A proline, set between a histidine and a phenylalanine in a short helical stretch, is the landmark of this site on a response regulator receiver from Runella. The binder is an antibody Fv, numbered sequentially along each chain shown. Every structure and binding outcome described here is a computational prediction, not a measurement.

Target sequence: MTNELLLIDDDKFFIMMAKKMVAKCALHPSPLTFENGRLALDHLKEVYNTENVFILLLDINMPIMDGWGLLEGLKAFASPENTFVVMVTSSTDEADIKKAHQSPFVVDYLTKPLMSHTLNRLRDIPALHPFFLPKN

Starting design: VH: QVQLVQSGAEVKKPGSSVKVSCKASGYTFGIHLLHWVRQAPGQGLEWIGYIIPGYGYTEYNQNFKDKATITADESTNTAYMELSSLRSEDTAFYFCARQGYRTSYWGQGTTVTVSS VL: DIQLTQSPSSLSASVGDRVTMSCKSSQSLRHEGLLKDYLAWYQQKPGKAPKLLIYWATSLQSGVPSRFSGSGSGTDFTLTISSLQPEDIATYYCHQFQLKQTFGGGTKLEIK

Predicted complex (target, then binder):
Amino acid sequence: MTNELLLIDDDKFFIMMAKKMVAKCALHPSPLTFENGRLALDHLKEVYNTENVFILLLDINMPIMDGWGLLEGLKAFASPENTFVVMVTSSTDEADIKKAHQSPFVVDYLTKPLMSHTLNRLRDIPALHPFFLPKN
Amino acid sequence: QVQLVQSGAEVKKPGSSVKVSCKASGYTFGIHLLHWVRQAPGQGLEWIGYIIPGYGYTEYNQNFKDKATITADESTNTAYMELSSLRSEDTAFYFCARQGYRTSYWGQGTTVTVSS
Amino acid sequence: DIQLTQSPSSLSASVGDRVTMSCKSSQSLRHEGLLKDYLAWYQQKPGKAPKLLIYWATSLQSGVPSRFSGSGSGTDFTLTISSLQPEDIATYYCHQFQLKQTFGGGTKLEIK
Repeated sequence: MTNELLLIDDDKFFIMMAKKMVAKCALHPSPLTFENGRLALDHLKEVYNTENVFILLLDINMPIMDGWGLLEGLKAFASPENTFVVMVTSSTDEADIKKAHQSPFVVDYLTKPLMSHTLNRLRDIPALHPFFLPKN
Repeated sequence: QVQLVQSGAEVKKPGSSVKVSCKASGYTFGIHLLHWVRQAPGQGLEWIGYIIPGYGYTEYNQNFKDKATITADESTNTAYMELSSLRSEDTAFYFCARQGYRTSYWGQGTTVTVSS
Repeated sequence: DIQLTQSPSSLSASVGDRVTMSCKSSQSLRHEGLLKDYLAWYQQKPGKAPKLLIYWATSLQSGVPSRFSGSGSGTDFTLTISSLQPEDIATYYCHQFQLKQTFGGGTKLEIK
């Protein structure tokens, strides 16, 4: 059983910083990166299976396919049993937070910029806890 | 479809131990928390602890950490709870349960009776 | 170390009555990222496993009659049955479903 961590955001500077923060928090040794929802969705369609785990750090606003389009596309093949989405976005709009919570895949909503303490909070989320066990 | 099937009723003497099993099917056993809960006769529900079967990671209610031992065997998709040094107050109905955000699955329960 | 206090411990009502029961948590159950509360309501009948009625404090589980509803947030929560039916005789538990879990003491519901 393998865990894939996907960073999905069109901002290359944000992706660079997110990879450093993921490494600093020791959340995952080798996250995959995608610059829009279409590329991420195409990857997932190709590699998806029920024996692996997929964790997505997903931005809302992206060209080509935004975060909402990705969440909708997941419904065609993915299960919330092994596919978990954390929204990571600049939006603090309560309507966006409520919309994200309607998806069965979404397990958290984090506002940019990513800080180590906000990323480490993922370890205490019951759905994610098995994949981010504490170091000590 | 998710199912949790527990072992049958047990009658034990004080001072002995018991091992209750919970066989899981219909989901990926190793990556979901599996909880144990007890209910003494006429009493409420009391959380015992959980295991993450794929990692063998456990957490316990403080009141049970010297009483209960939770283990799992991924090759058989089966979790176990062993109760040691049984006393009459350990007489209870014991459940295994899987909790999701939007779903909850329970075993049928196992009666453990401790009497001399 | 989260404690859940349910009230009343027992309740008697007539068929068709609106029934309410409460659950108070010693600490906030708020998930700040999702703006939801880690609280569930269960129905349990004698000799049976508990049945999930309400998750995230207010969301009705699939297959549960619409006469059941949950309300409240943070530390104070309520389960409501809008029109009591004979099959609703049971004990009702609130439950916080974070990593280390807690159940309330239960509210036993009987029909007059």

That proline is target P130, and heavy-chain L33, I52 and Y55 start out gathered around it. Heavy-chain Y50 hydrogen-bonds to neighbouring target H129, heavy-chain I31 rests on a nonpolar patch of target M1, V53 and F131, and heavy-chain H32 and R98 engage target E81. The light chain covers the adjoining surface, including target I97, H101, V107, D108 and P126.

Trial 1, heavy-chain Y101->H + R102->L in CDR-H3, is expected to help. The tyrosine lay against target V107, whereas the smaller histidine meets target P104 and hydrogen-bonds to its backbone. The leucine gives up the arginine's hydrogen bond to the backbone of target H101 and finds no steady partner, while light-chain L34 gains contact with target V106. The histidine may fit this edge better, though neither substitution is tested alone. Both enter the running best.

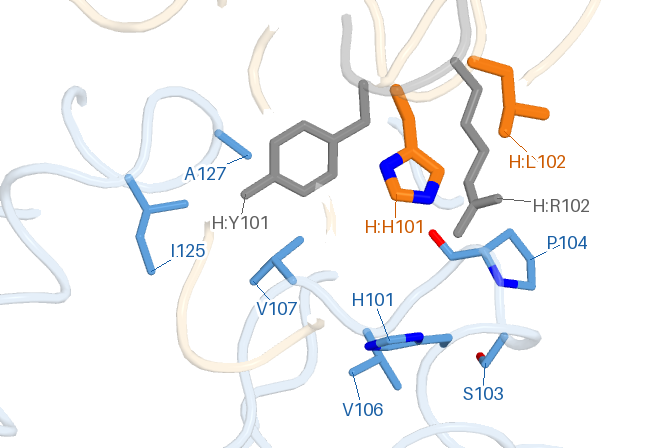
Heavy-chain Y101->H + R102->L near target H101, P104, V106 and V107, with old side chains gray, new ones orange and target residues blue. These views use one predicted model apiece and draw its polar contacts as dashes; the text counts only contacts that most of the models share.

Trial 2 makes heavy-chain I31->V in CDR-H1 and is predicted to be very harmful. Isoleucine spans target M1, V53 and F131, and with valine the antibody can no longer be placed reliably. A shorter side chain may cover that patch poorly, but the contacts do not explain so large a cost for one methylene group. The isoleucine stays.

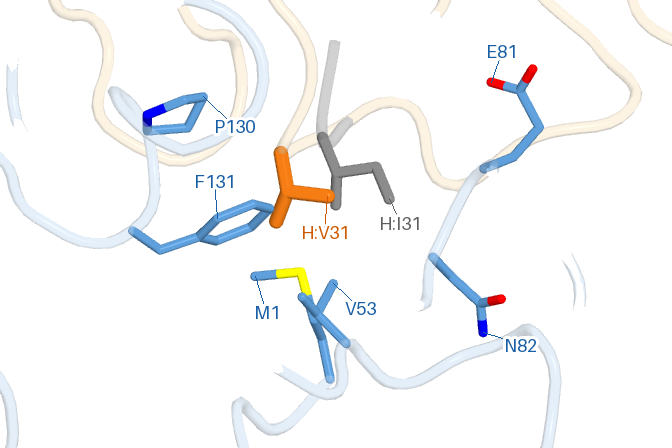
Heavy-chain I31->V beside target M1, V53 and F131.

In trial 3, heavy-chain I31->K + light-chain Y38->E is expected to hurt badly. Charged side chains replace both the isoleucine on the nonpolar patch and the CDR-L1 tyrosine on target P126, and no dependable complex emerges. Aromatic rings pack well against proline, so glutamate is plausibly a poor replacement, but the lysine could also be responsible. Neither is kept.

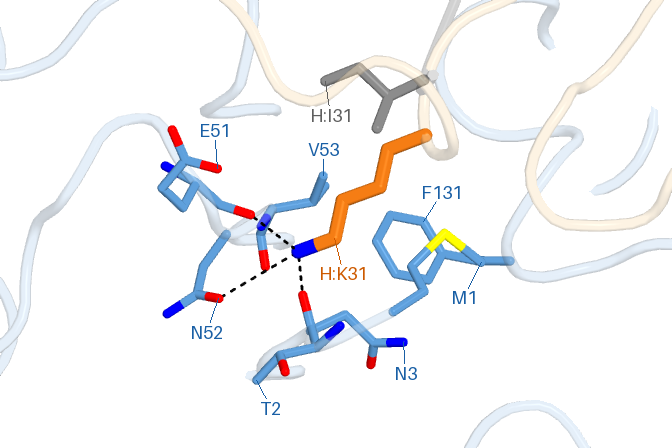
Heavy-chain I31->K with target M1, E51, V53 and F131.

Heavy-chain H32->F + light-chain H31->N, trial 4, is predicted to be strongly harmful. In the running best, the CDR-H1 histidine hydrogen-bonds to both the backbone and side chain of target E81, while the CDR-L1 histidine bonds to the backbone of target V107 and leans on D108. Phenylalanine cannot supply such bonds, and asparagine has a different shape and reach. Either might explain why the variant's placement is uncertain, and both histidines remain.

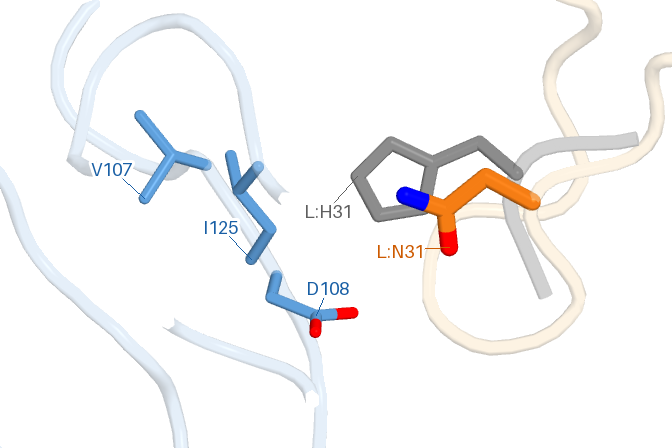
Light-chain H31->N next to target V107, D108 and I125.

Trial 5 pairs light-chain L35->G + F97->Y and is expected to hurt greatly. The CDR-L1 leucine sits against target I97, and the CDR-L3 phenylalanine only grazes target P126. The variant has no trustworthy docking to inspect. Glycine removes a hydrophobic contact and may loosen its loop, while tyrosine adds a hydroxyl that needs room and a partner. The pair is dropped.

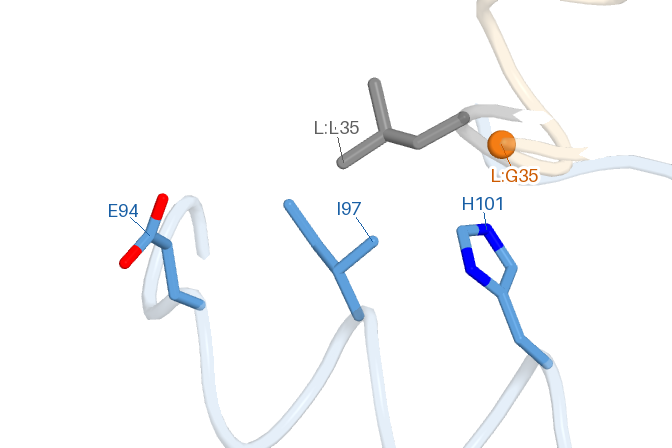
Light-chain L35->G facing target E94, I97 and H101.

Trial 6, heavy-chain I31->R, is predicted to be helpful. Arginine keeps the contacts with target M1, V53 and F131, extends to E51, and hydrogen-bonds to the backbone of T50 and E51. Its long aliphatic stem apparently serves the nonpolar patch while its tip reaches polar groups beyond. Elsewhere, light-chain L35 picks up target E94, and heavy-chain I52, Y55 and H101 lose their packing against target L133, P130 and P104, respectively. The arginine joins the running best.

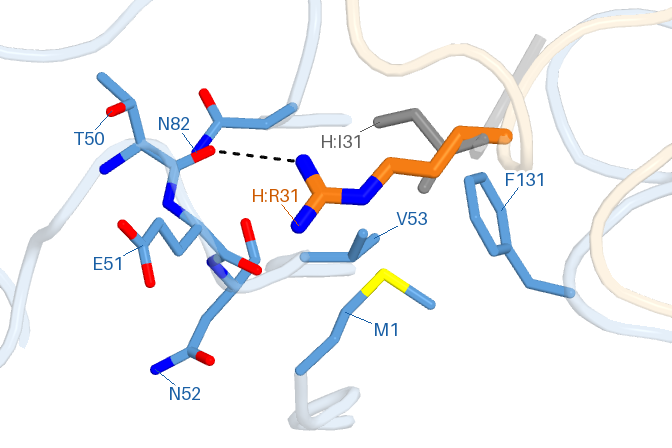
Heavy-chain I31->R among target M1, T50, E51, V53 and F131.

Trial 7 introduces heavy-chain I52->V + G54->R in CDR-H2, which is expected to help. The isoleucine touched target H129 and P130, and valine retains only P130. Where glycine had no lasting contact, arginine now lies along target M1. The added surface is a plausible source of the gain, though the two substitutions cannot be separated here. Both are carried forward.

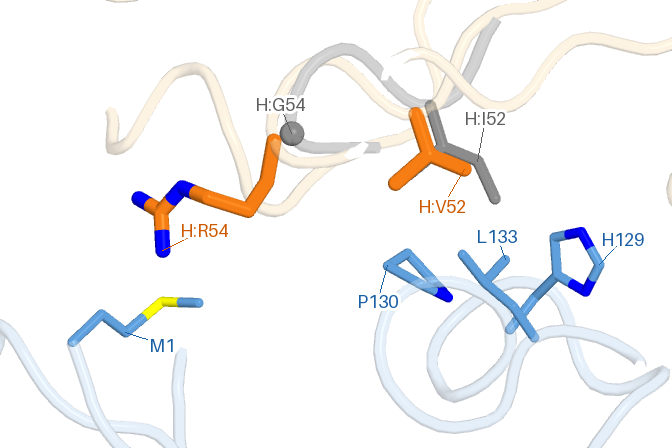
Heavy-chain I52->V + G54->R with target M1, H129, P130 and L133.

In trial 8, heavy-chain R31->I is predicted to be helpful. The arginine's hydrogen bonds, by now to the backbone of target T50 and N52, disappear. Isoleucine still covers target M1, V53 and F131, and neighbouring heavy-chain H32 recovers its packing and backbone hydrogen bond with target E81. The preference at this position thus seems to depend on its surroundings, perhaps because heavy-chain R54 now also occupies target M1. Isoleucine returns to the running best.

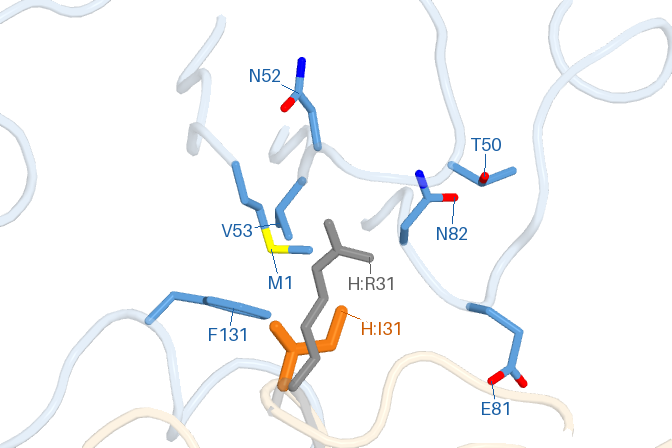
Heavy-chain R31->I near target M1, T50, N52, V53, E81 and F131.

Trial 9, heavy-chain Y57->I + light-chain G33->D, is expected to hurt severely. The CDR-H2 tyrosine covers target L133 and P134, and the CDR-L1 glycine brushes target I97, D108, Y109 and R121. No convincing arrangement is found for the variant. Isoleucine may lack the ring's reach, or aspartate may crowd a tight spot near the target's acidic D108. The running best is unchanged.

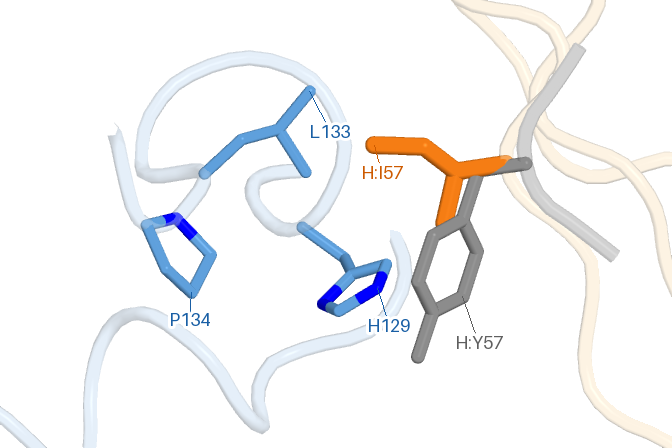
Heavy-chain Y57->I alongside target H129, L133 and P134.

Heavy-chain L33->W, the CDR-H1 substitution of trial 10, is predicted to be very harmful. Leucine nestles against target P126 and P130, and with tryptophan the antibody has no well-defined position. Both side chains are hydrophobic, so size is the likely problem: the indole probably cannot fit the space by the two prolines. Leucine is retained.

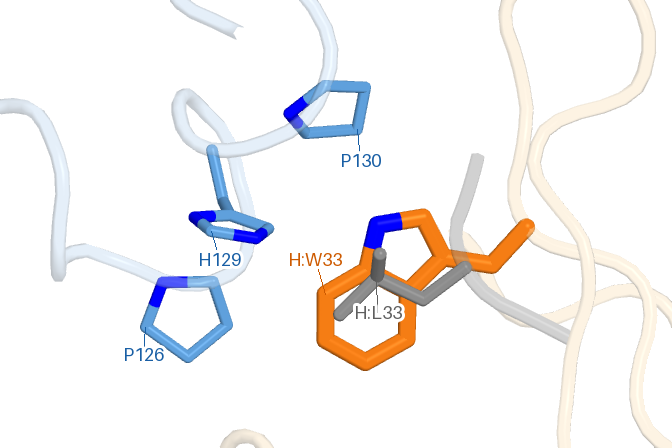
Heavy-chain L33->W against target P126, H129 and P130.

Trial 11 combines heavy-chain I31->L + L102->F and is expected to hurt. The new leucine holds target V53 and F131 but lets go of M1, suggesting that branching matters on this patch. Heavy-chain L102 has by now settled against target P104, a contact that phenylalanine fails to keep. Light-chain H31 also loses its hydrogen bond to the backbone of target V107. Any of these losses could contribute, and the pair is set aside.

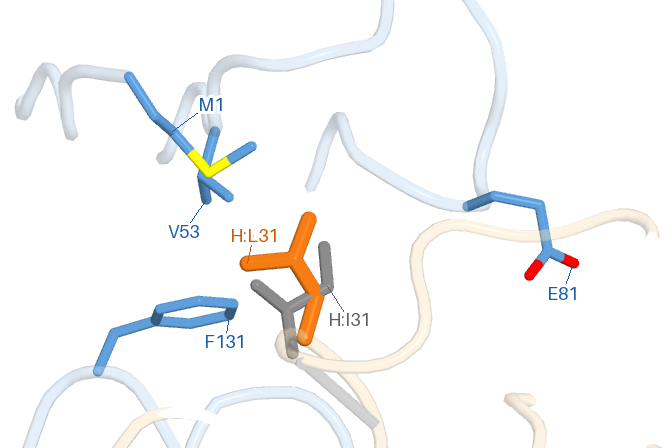
Heavy-chain I31->L beside target M1, V53 and F131.

In trial 12, heavy-chain Y55->S + R98->Q is predicted to be harmless, with no clear gain. Serine in CDR-H2 only skims target L133, where the tyrosine packed, and glutamine in CDR-H3 gives up the salt bridge to target E81. Heavy-chain L102 gains a contact with target P80. Either the lost interactions contribute little or the new one offsets them. The running best stays as it is.

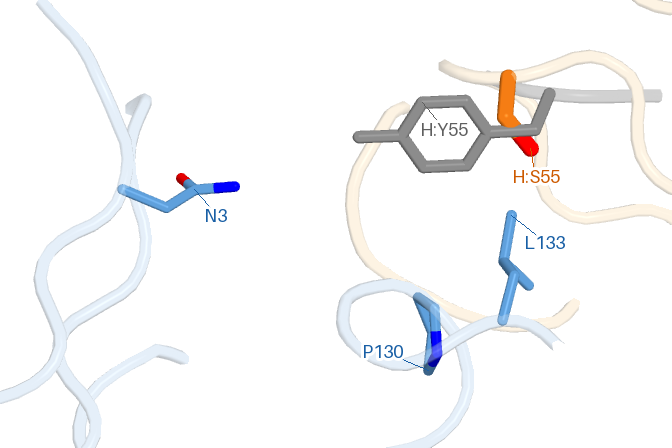
Heavy-chain Y55->S near target N3, P130 and L133.

Trial 13, heavy-chain R98->G + light-chain L99->W, is expected to hurt a great deal. It removes the salt bridge to target E81 and enlarges the CDR-L3 leucine lying against target D124, P126 and H129, leaving no reliable model of the complex. Since trial 12 tolerates losing that bridge, crowding by tryptophan or a CDR-H3 loosened by glycine seems the likelier cause. Neither substitution is adopted.

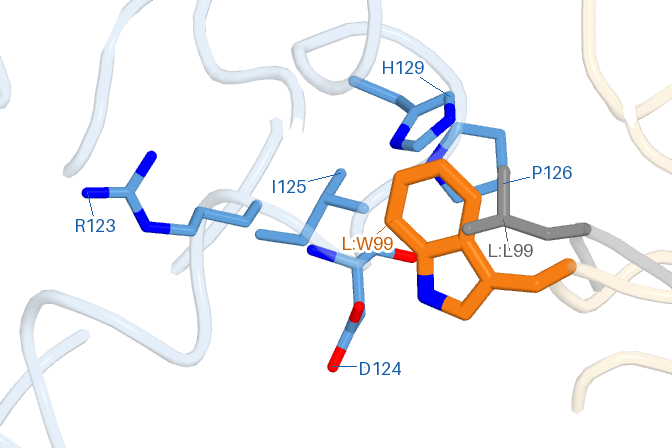
Light-chain L99->W, laid onto the earlier design's pose, with target D124, P126 and H129.

Trial 14 makes heavy-chain T28->A in CDR-H1 and is expected neither to help nor to hurt. Threonine makes only glancing contact with target T50, and alanine has no steady partner. This peripheral side chain appears to matter little, and the running best keeps its threonine.

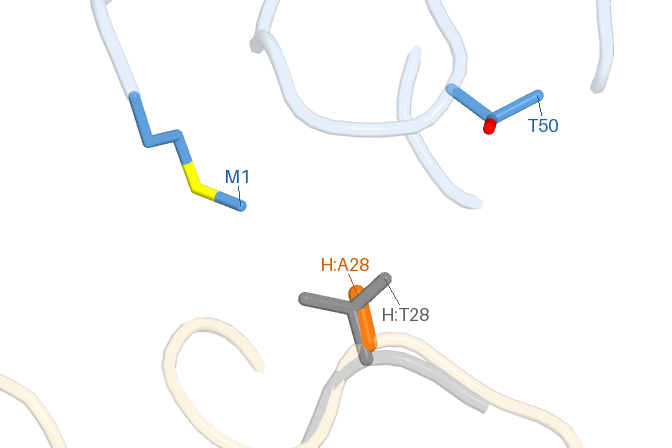
Heavy-chain T28->A with target M1 and T50.

Heavy-chain R54->K, in trial 15, is predicted to be harmless but no improvement. Lysine lies along target M1 just as arginine does, which suggests that a long aliphatic stem serves here without any special need for the guanidinium group. Arginine remains in place.

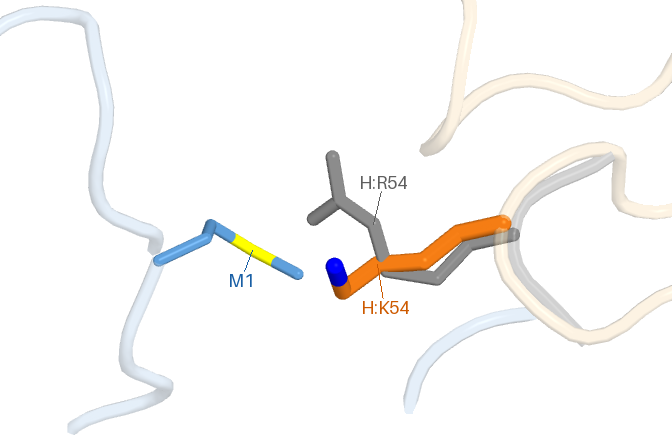
Heavy-chain R54->K next to target M1.

Trial 16, heavy-chain Y57->D + light-chain L35->I, is predicted to be harmful. Aspartate still touches target L133 but loses P134, while isoleucine preserves the leucine's contact with target I97. Heavy-chain H32 also stops packing against target E81. A small charged group seems ill suited to the nonpolar surface the tyrosine covered, although the light-chain substitution may share the cost. Both are discarded.

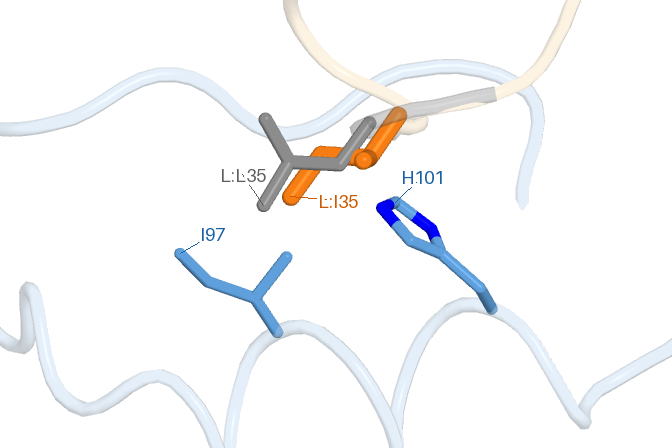
Light-chain L35->I facing target I97 and H101.

In trial 17, heavy-chain Y50->G in CDR-H2 is expected to hurt sharply. Tyrosine both presses against target H129 and hydrogen-bonds to it. Glycine has no side chain for either job, and the variant cannot be docked with confidence. The tyrosine probably anchors this part of the interface and may also support the loops around it, so its loss is not carried forward.

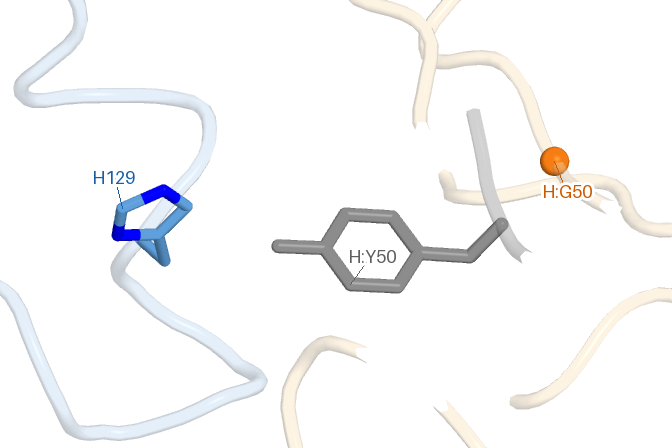
Heavy-chain Y50->G beside target H129.

The overall best is the design from trial 8, which is predicted to be a large improvement on the start. It carries heavy-chain I52->V + G54->R + Y101->H + R102->L, with the light chain unchanged.

Final design: VH: QVQLVQSGAEVKKPGSSVKVSCKASGYTFGIHLLHWVRQAPGQGLEWIGYIVPRYGYTEYNQNFKDKATITADESTNTAYMELSSLRSEDTAFYFCARQGHLTSYWGQGTTVTVSS VL: DIQLTQSPSSLSASVGDRVTMSCKSSQSLRHEGLLKDYLAWYQQKPGKAPKLLIYWATSLQSGVPSRFSGSGSGTDFTLTISSLQPEDIATYYCHQFQLKQTFGGGTKLEIK

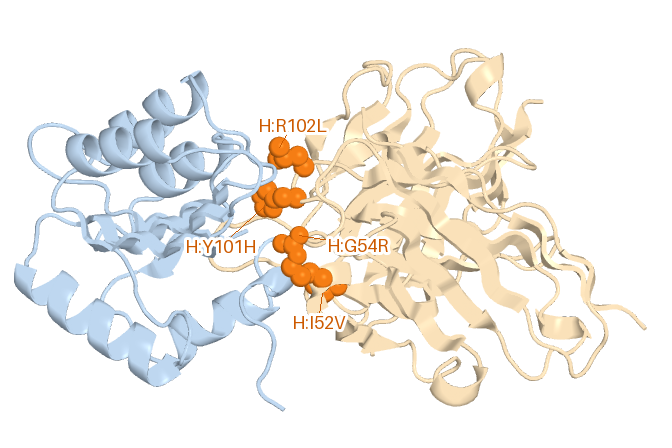
The whole final complex, with the target pale blue, the binder pale orange and the side chains that differ from the start as orange spheres.

The predictions favor a binder that fits closely around target P126, H129 and P130 while covering the patch of M1, V53 and F131. Single substitutions give the clearest support for tyrosine at heavy-chain 50, a medium-sized leucine at heavy-chain 33, and isoleucine at heavy-chain 31, where arginine is preferred only before the CDR-H2 changes. Paired substitutions favor valine at heavy-chain 52 with a long side chain at 54, arginine or lysine, reaching target M1. They also favor heavy-chain H101 with L102: in the final model, the histidine hydrogen-bonds to the backbone of target V106 and touches V107, and the leucine rests on target P104.

Less directly, the predictions favor keeping the hydrogen-bonding histidines at heavy-chain 32 and light-chain 31, the tyrosines against target prolines at heavy-chain 57 and light-chain 38, and the leucines at light-chain 35 and 99. Heavy-chain 28, 55 and 98 appear to allow more freedom. The changes to avoid, as modelled, are tryptophan in place of a well-fitted leucine, glycine in place of a contacting side chain, and acidic groups where aromatic rings cover the target's nonpolar surface.